# Substitutions in a minibinder against a Winogradskyella GLPGLI family protein

This site on a GLPGLI family protein from Winogradskyella mixes aromatic rings and exposed strand backbone with a stretch rich in lysine and arginine. A binder, here a helical minibinder of 73 residues, has to cover the nonpolar surface while accommodating the positive charge beside it. All structures and binding outcomes below are computed, and none has been tested by experiment.

Target sequence: MNEPYYLISNEYEGITYRMHELVFKNDSIVNEIFKYSCGSKTSEYKYKVENDSLTIFNFRENQNKSYEIKNNELWNSDLKQIYMTNEKLENKESFIVAVEGDIWNGNSIDSKRKRKKEFKKFLKKRIKNKKQMEQNFLKGYDSFIKYGSYKGTIEYLNK

Starting binder: SFIEREKEKHKEQQIEIAIFQMEFFSEEFTKEDLDEVENLMKGMTLEQVQDFLLNHDIPSMSPEELIAAARAI

Here is the predicted structure of the unmutated complex.
Amino acid sequence: MNEPYYLISNEYEGITYRMHELVFKNDSIVNEIFKYSCGSKTSEYKYKVENDSLTIFNFRENQNKSYEIKNNELWNSDLKQIYMTNEKLENKESFIVAVEGDIWNGNSIDSKRKRKKEFKKFLKKRIKNKKQMEQNFLKGYDSFIKYGSYKGTIEYLNK
Amino acid sequence: SFIEREKEKHKEQQIEIAIFQMEFFSEEFTKEDLDEVENLMKGMTLEQVQDFLLNHDIPSMSPEELIAAARAI
Repeated sequence: MNEPYYLISNEYEGITYRMHELVFKNDSIVNEIFKYSCGSKTSEYKYKVENDSLTIFNFRENQNKSYEIKNNELWNSDLKQIYMTNEKLENKESFIVAVEGDIWNGNSIDSKRKRKKEFKKFLKKRIKNKKQMEQNFLKGYDSFIKYGSYKGTIEYLNK
Repeated sequence: SFIEREKEKHKEQQIEIAIFQMEFFSEEFTKEDLDEVENLMKGMTLEQVQDFLLNHDIPSMSPEELIAAARAI
């Protein structure tokens, strides 16, 4: 209830440091909190829930913003935004490397030497000519939707 | 222009690949090292950044090696 919801987005770096929060104070008031290294800003908004839709009135940019409520998450695909509690984010904080959909996640490998070896082996097995690959970096919403992690994904696709 | 803005966005994404590799595979880079590499790469063209990523094995490079390589561009 008073637990913060954190933003997954392409446009804000808040999720990287959990710097952008929504805190639902009661049945009609939500606070948006931006945390900075030297302070914070809080804005107060009215909200309403109807069925599975949550609307924040006169949200940033003076527009009503609506979110679909799914499994205690707030989704807006048009804005490429998801709000989640910290508990839900814990398993989605990995850095990912993907080659044509094959995923490598070395976050559990503690040895830097072993991590580097496994990464190079993963790429060598799947990429014959780097010049024939399109190399993309995804973060936030796009990384989460496609690869299940908001922290960041290096993506290799055949040209 | 639109084309120039899209090239700049693409370059920034490619620089993020380098930063990701420096942070994820090594504990040797200080914040100052990361900032210096980022600033050097921002001074490159998109094509230079792409070539840099192709021609250097960033996960295996020291901060001194990487900075020297970026300065040589």

The binder's first helix runs from the target strand around Phe137 toward the target's Trp104 and Arg115. Its third helix and the following loop meet target lysines. Every substitution is in the binder, and each variant is built on the running best and compared with it.

Variant 1. Gln14Thr/Glu16Tyr/Phe20Arg/Phe24Trp greatly reduces predicted binding. In the starting design, Gln14 hydrogen-bonds to the backbone of target Gln135, Glu16 pairs with target Lys139, and both phenylalanines lie against target Phe95. The variant cannot be placed reliably, and no single substitution can be blamed.

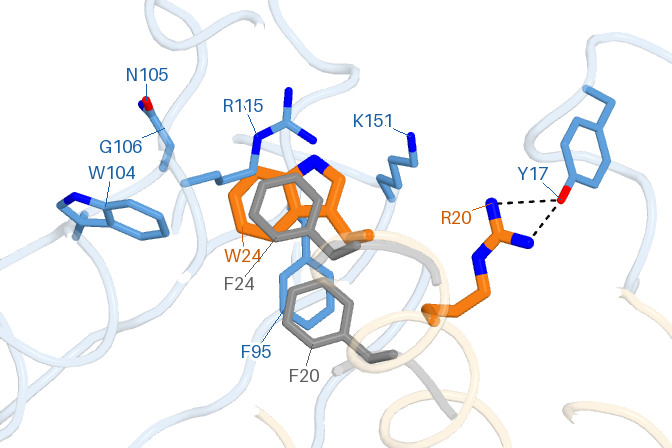
Phe24Trp and Phe20Arg near target Phe95, Trp104 and Arg115, with old side chains gray, new ones orange and target residues blue. These views use one predicted model apiece and draw its polar contacts as dashes; the discussion ignores those that don't recur across predictions.

Variant 2. Glu23Lys/Ser60Pro scores below the starting design, with no dependable binding mode. Glu23 only grazes target Lys112, but reversing its charge may bring repulsion. Proline also lacks the hydroxyl that Ser60 can offer in its hydrogen bond to target Lys120.

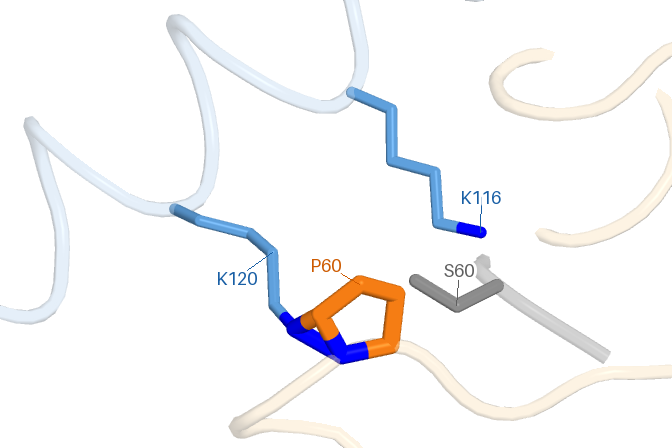
Ser60Pro with target Lys116 and Lys120.

Variant 3. With Asp57Tyr/Pro59Asp, the modelled interface deteriorates. The loop gives up Asp57's salt bridge to target Lys120 and the proline ring that rests on target Lys116 and Phe119. Its position becomes uncertain, so an acid two residues along apparently does not compensate.

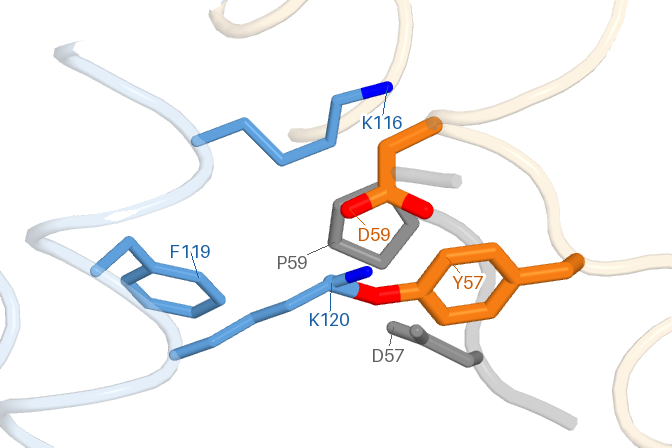
Pro59Asp and Asp57Tyr with target Lys116, Phe119 and Lys120.

Variant 4. Glu16Met greatly improves predicted binding and becomes the running best. Both side chains lie against target Phe137, but methionine gives up the salt bridge to target Lys139, and binder Pro59 loses contact with target Phe119. A flexible, nonpolar chain probably suits the Phe137 ring well enough to outweigh these losses.

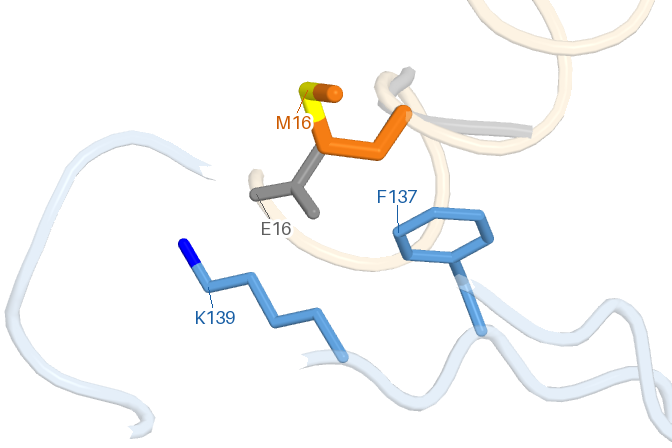
Glu16Met with target Phe137 and Lys139.

Variant 5. Gln13Arg/Phe25Ile is much less likely to bind, by the model, and finds no settled position. Gln13 had hydrogen-bonded to the backbone of target Phe137, while Phe25 sat among target Trp104, Arg115, Lys116 and Phe119. A shorter, branched isoleucine may fill that space poorly.

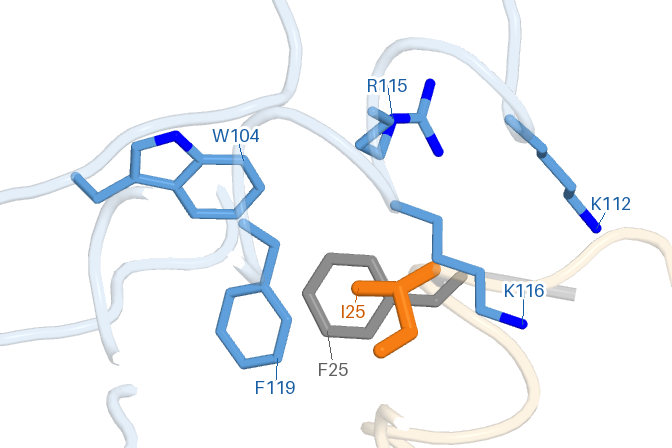
Phe25Ile with target Trp104, Arg115, Lys116 and Phe119.

Variant 6. Phe24Ser/Glu27Phe scores far below the running best. Serine removes the ring spanning target Phe95, Trp104 and Arg115, and Phe27 removes an acid beside target Lys112. Either could matter, but the arrangement is too uncertain to read new contacts.

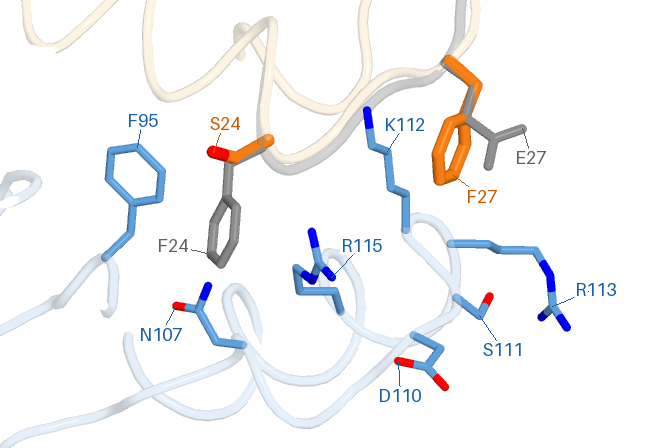
Phe24Ser and Glu27Phe laid onto the earlier pose, with target Phe95, Lys112 and Arg115.

Variant 7. Predicted binding falls sharply with Glu27Ala/Leu53Met/Leu54Ser/Asp57Glu. Glu57 keeps the salt bridge to target Lys120, but Ala27 scarcely reaches target Lys112, and neither Met53 nor Ser54 stays in contact. Leu54's lost packing against target Lys130 and Lys131 may contribute, since lysine stems offer nonpolar surface. Binder Gln13 also loses its hydrogen bond to the target backbone.

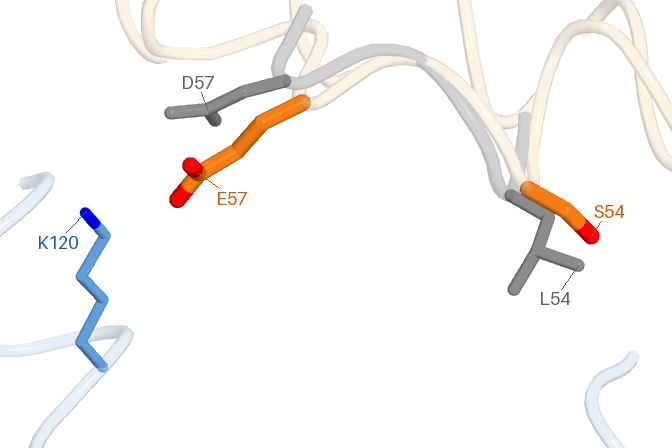
Leu54Ser and Asp57Glu near target Lys120, with the old binder laid onto the new pose.

Variant 8. Under Gln21Glu/Phe25Tyr, the modelled interface deteriorates badly and no clear binding mode remains. Gln21 lies at the edge of target Phe119, Ile154 and Tyr156, where a charge may be unwelcome. Tyr25 likewise brings a hydroxyl into a largely nonpolar contact.

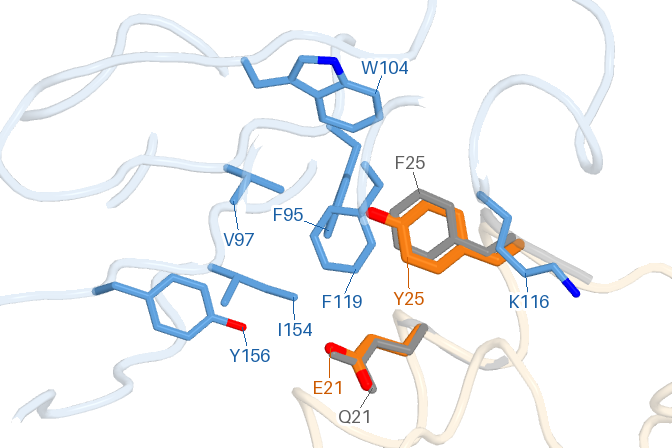
Phe25Tyr and Gln21Glu with target Trp104, Phe119, Ile154 and Tyr156.

Variant 9. Gln14Glu/Phe25Met/Glu27Asp/Pro59Val greatly reduces predicted binding, leaving the binder's placement unresolved. Glutamate lacks the amide donor with which Gln14 can bond to the backbone of target Gln135. Met25 has no flat ring for target Trp104 and Phe119, and the other changes affect contacts with target Lys112 and Lys116.

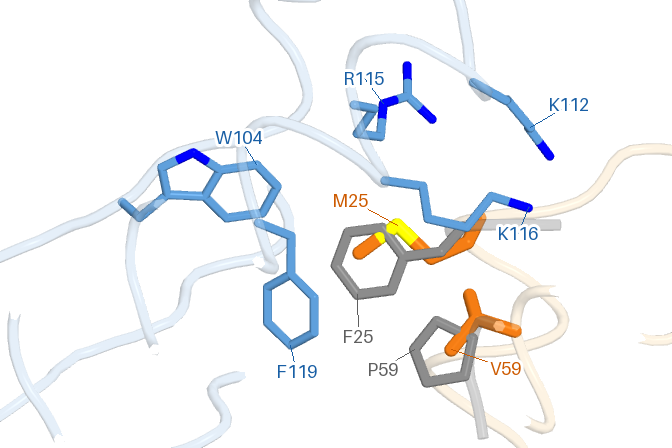
Phe25Met and Pro59Val with target Trp104, Lys116 and Phe119.

Variant 10. Phe24Tyr/Phe25Trp is far less likely to bind, by the model. Both positions stay aromatic, yet no reliable complex emerges. The larger, more polar rings may fit poorly where the phenylalanines met target Trp104 and Arg115.

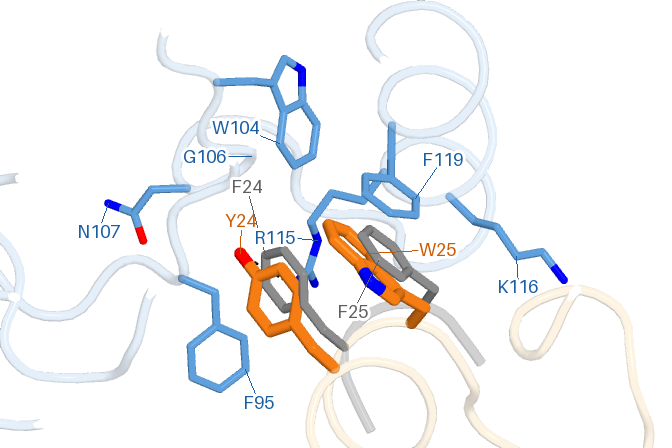
Phe24Tyr and Phe25Trp with target Phe95, Trp104, Arg115 and Phe119.

Variant 11. Gln13Glu/Phe20Asp scores far below the running best. The binder docks differently: position 20 leaves target Phe95, Phe137 and Ile154 for Lys116 and Phe119, and position 13 leaves the strand. A carboxylate is plausibly ill suited to the nonpolar patch that Phe20 covered.

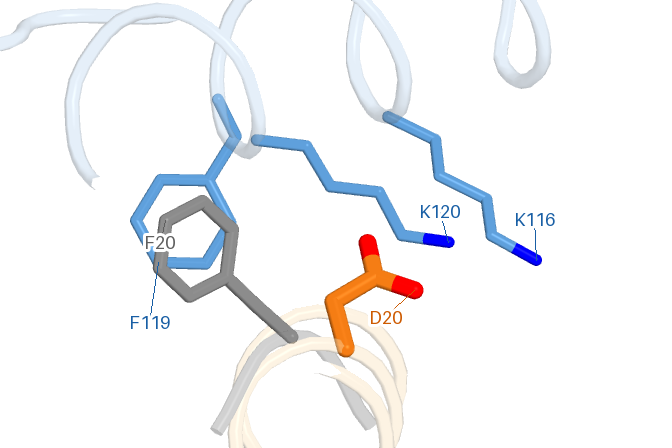
Phe20Asp with target Lys116, Phe119 and Lys120, the old binder laid onto the new pose.

Variant 12. Met16Phe/Gln21Glu/Asp57Thr/Ser60Ile brings a large drop in predicted binding, with no trustworthy placement. A rigid ring replaces the methionine on target Phe137, and position 21 again acquires a charge. The loop also loses both the Asp57 salt bridge and the Ser60 hydrogen bond to target Lys120.

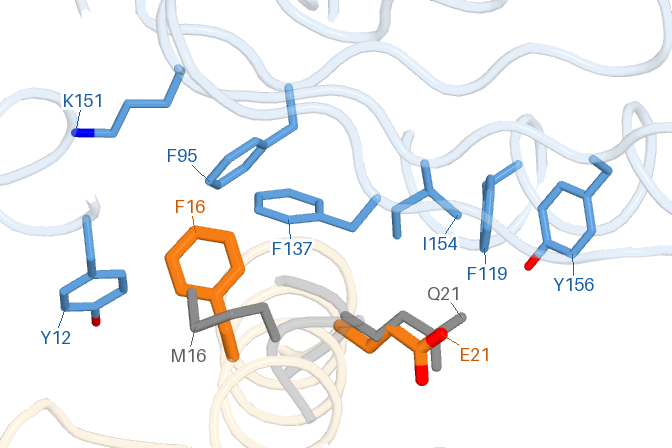
Met16Phe and Gln21Glu with target Phe119, Phe137, Ile154 and Tyr156.

Variant 13. With His10Lys/Gln13Glu, the modelled interface improves, and both substitutions enter the running best. His10 made no lasting contact, whereas the longer lysine hydrogen-bonds to target Asn136. Glu13 loses glutamine's packing and backbone hydrogen bond and only brushes target Phe137. The contacts point to lysine as the gain, though it is not tested alone.

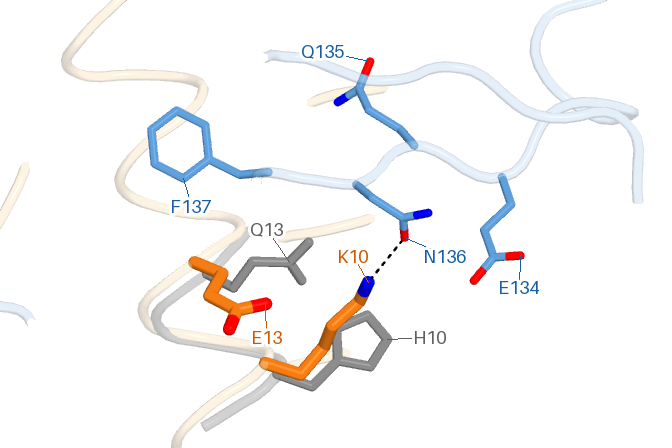
Gln13Glu and His10Lys with target Glu134, Asn136 and Phe137.

Variant 14. Ile17Gln/Glu28Asp reduces predicted binding. Gln17 retains isoleucine's contacts with target Phe137 and Ile154 and hydrogen-bonds to target Gln135, while binder Lys10, Phe20 and Gln21 also gain contacts. Position 28 stays clear of the target. The contacts do not explain the decline, although partly burying an amide may be costly.

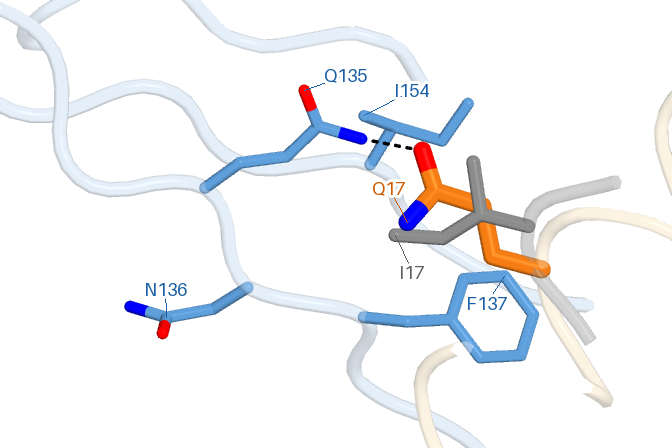
Ile17Gln with target Gln135, Phe137 and Ile154.

Variant 15. Ile17Gln/Asn39Asp scores far below the running best. Gln17 again hydrogen-bonds to target Gln135, and position 39 has no stable target contact before or after. The repeated decline suggests that position 17 prefers a hydrocarbon, but its larger size here is unexplained.

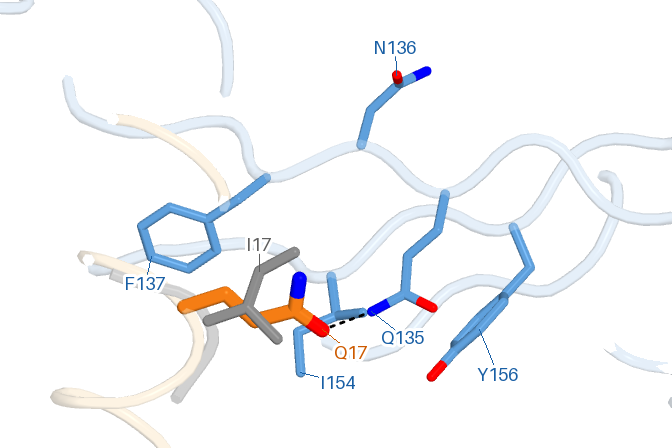
Ile17Gln with target Gln135, Phe137, Ile154 and Tyr156.

Variant 16. For Glu13Gly/Phe20Gly/Phe24Asn/Glu27Asp, predicted binding is greatly reduced and the docking is indeterminate. Both rings on target Phe95 are gone, and the acid beside target Lys112 is shortened. Two glycines may also destabilize the first helix.

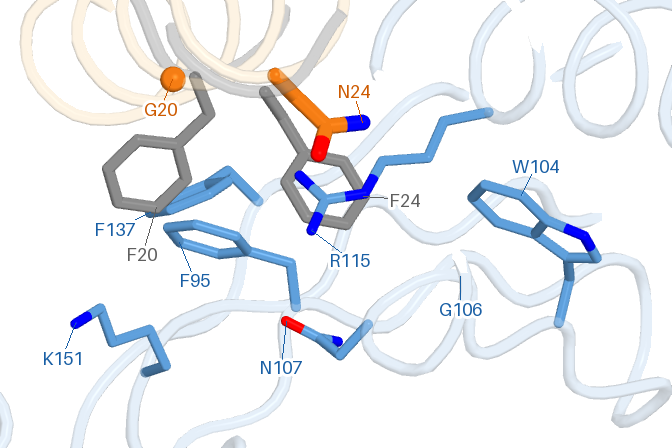
Phe24Asn and Phe20Gly laid onto the earlier pose, with target Phe95, Arg115 and Phe137.

Variant 17. Glu13Gln/Phe20Ala/Phe24Glu/Ser60Asp is more likely to bind, by the model, and becomes the running best. Ala20 still touches target Phe95 and Phe137. Glu24 gives up the ring's contacts with target Trp104, Gly106 and Asn107, but keeps the backbone hydrogen bond to Arg115 and forms salt bridges with target Arg115 and Lys151. Asp60 pairs with target Lys116 and Lys120, and Gln13 again lies on target Asn136 and Phe137. Charge complementarity probably helps, and alanine favors a helix, but no substitution is isolated.

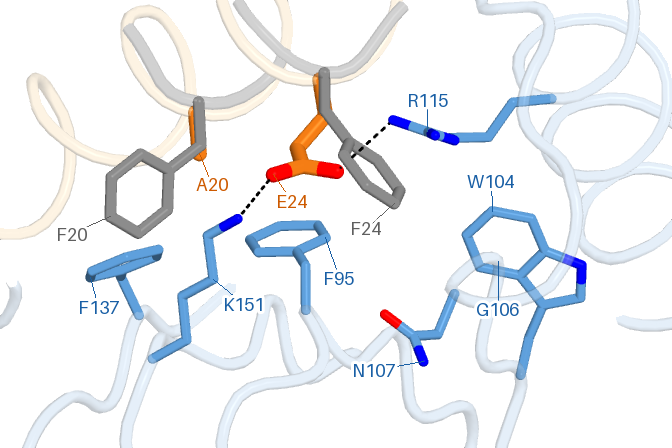
Phe24Glu and Phe20Ala with target Phe95, Arg115, Phe137 and Lys151.

Variant 18. The modelled interface deteriorates severely with Gln13Glu/Gln14Met/Glu24Leu/Glu27Leu. Leu24 reaches target Trp104 but forfeits the salt bridges. Met14 loses the hydrogen bond to target Gln135, Leu27 leaves target Lys112, and Glu13 makes only glancing contact. Added nonpolar contact apparently cannot replace these interactions.

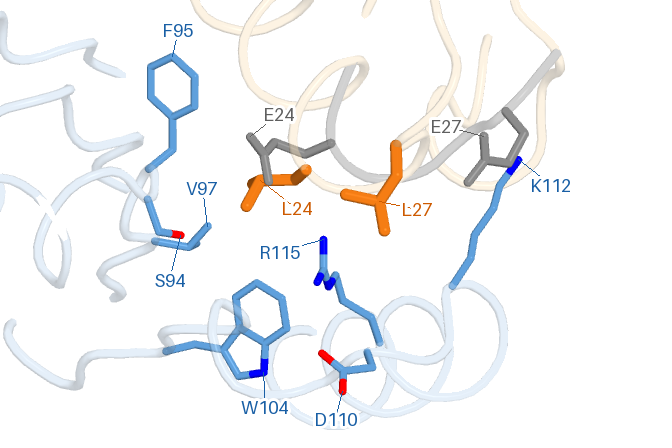
Glu24Leu and Glu27Leu with target Phe95, Trp104, Lys112 and Arg115.

The best design overall is variant 17. It carries His10Lys/Glu16Met/Phe20Ala/Phe24Glu/Ser60Asp, has a confidently modelled interface, and scores far above the start.

Final binder: SFIEREKEKKKEQQIMIAIAQMEEFSEEFTKEDLDEVENLMKGMTLEQVQDFLLNHDIPDMSPEELIAAARAI

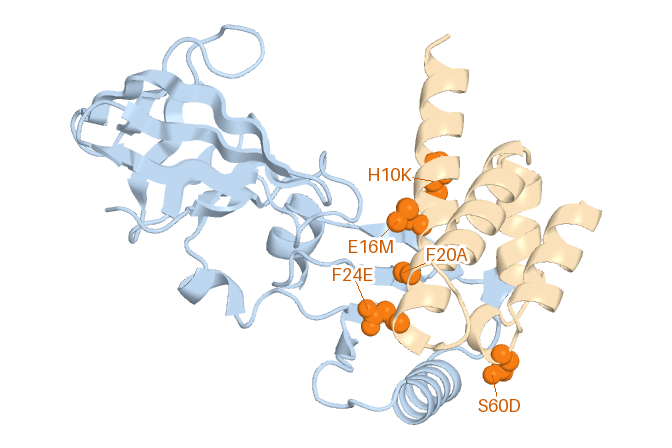
The final complex, with the target pale blue, the binder pale orange and side chains that differ from the start as orange spheres.

The predictions favor nonpolar binder side chains around target Phe137: methionine at 16, isoleucine at 17 and an uncharged residue at 20, where alanine suffices in the final combination. Along the target strand, they favor Lys10 reaching Glu134 and Asn136, and Gln14 bonding to the backbone of Gln135. Binder Phe25 stays against target Trp104 and Phe119, and Leu54 against target Lys130 and Lys131. The basic surface suits acids, with binder Glu24 facing Arg115 and Lys151, Glu27 beside Lys112, and Asp57 and Asp60 at Lys120.

The predictions disfavor glutamine at 17, charge at 20 or 21, glycines in the first helix, replacing Phe25, and removing acids that face target lysines or arginine. Only Glu16Met is tested alone, so the other preferences are inferences from combined substitutions.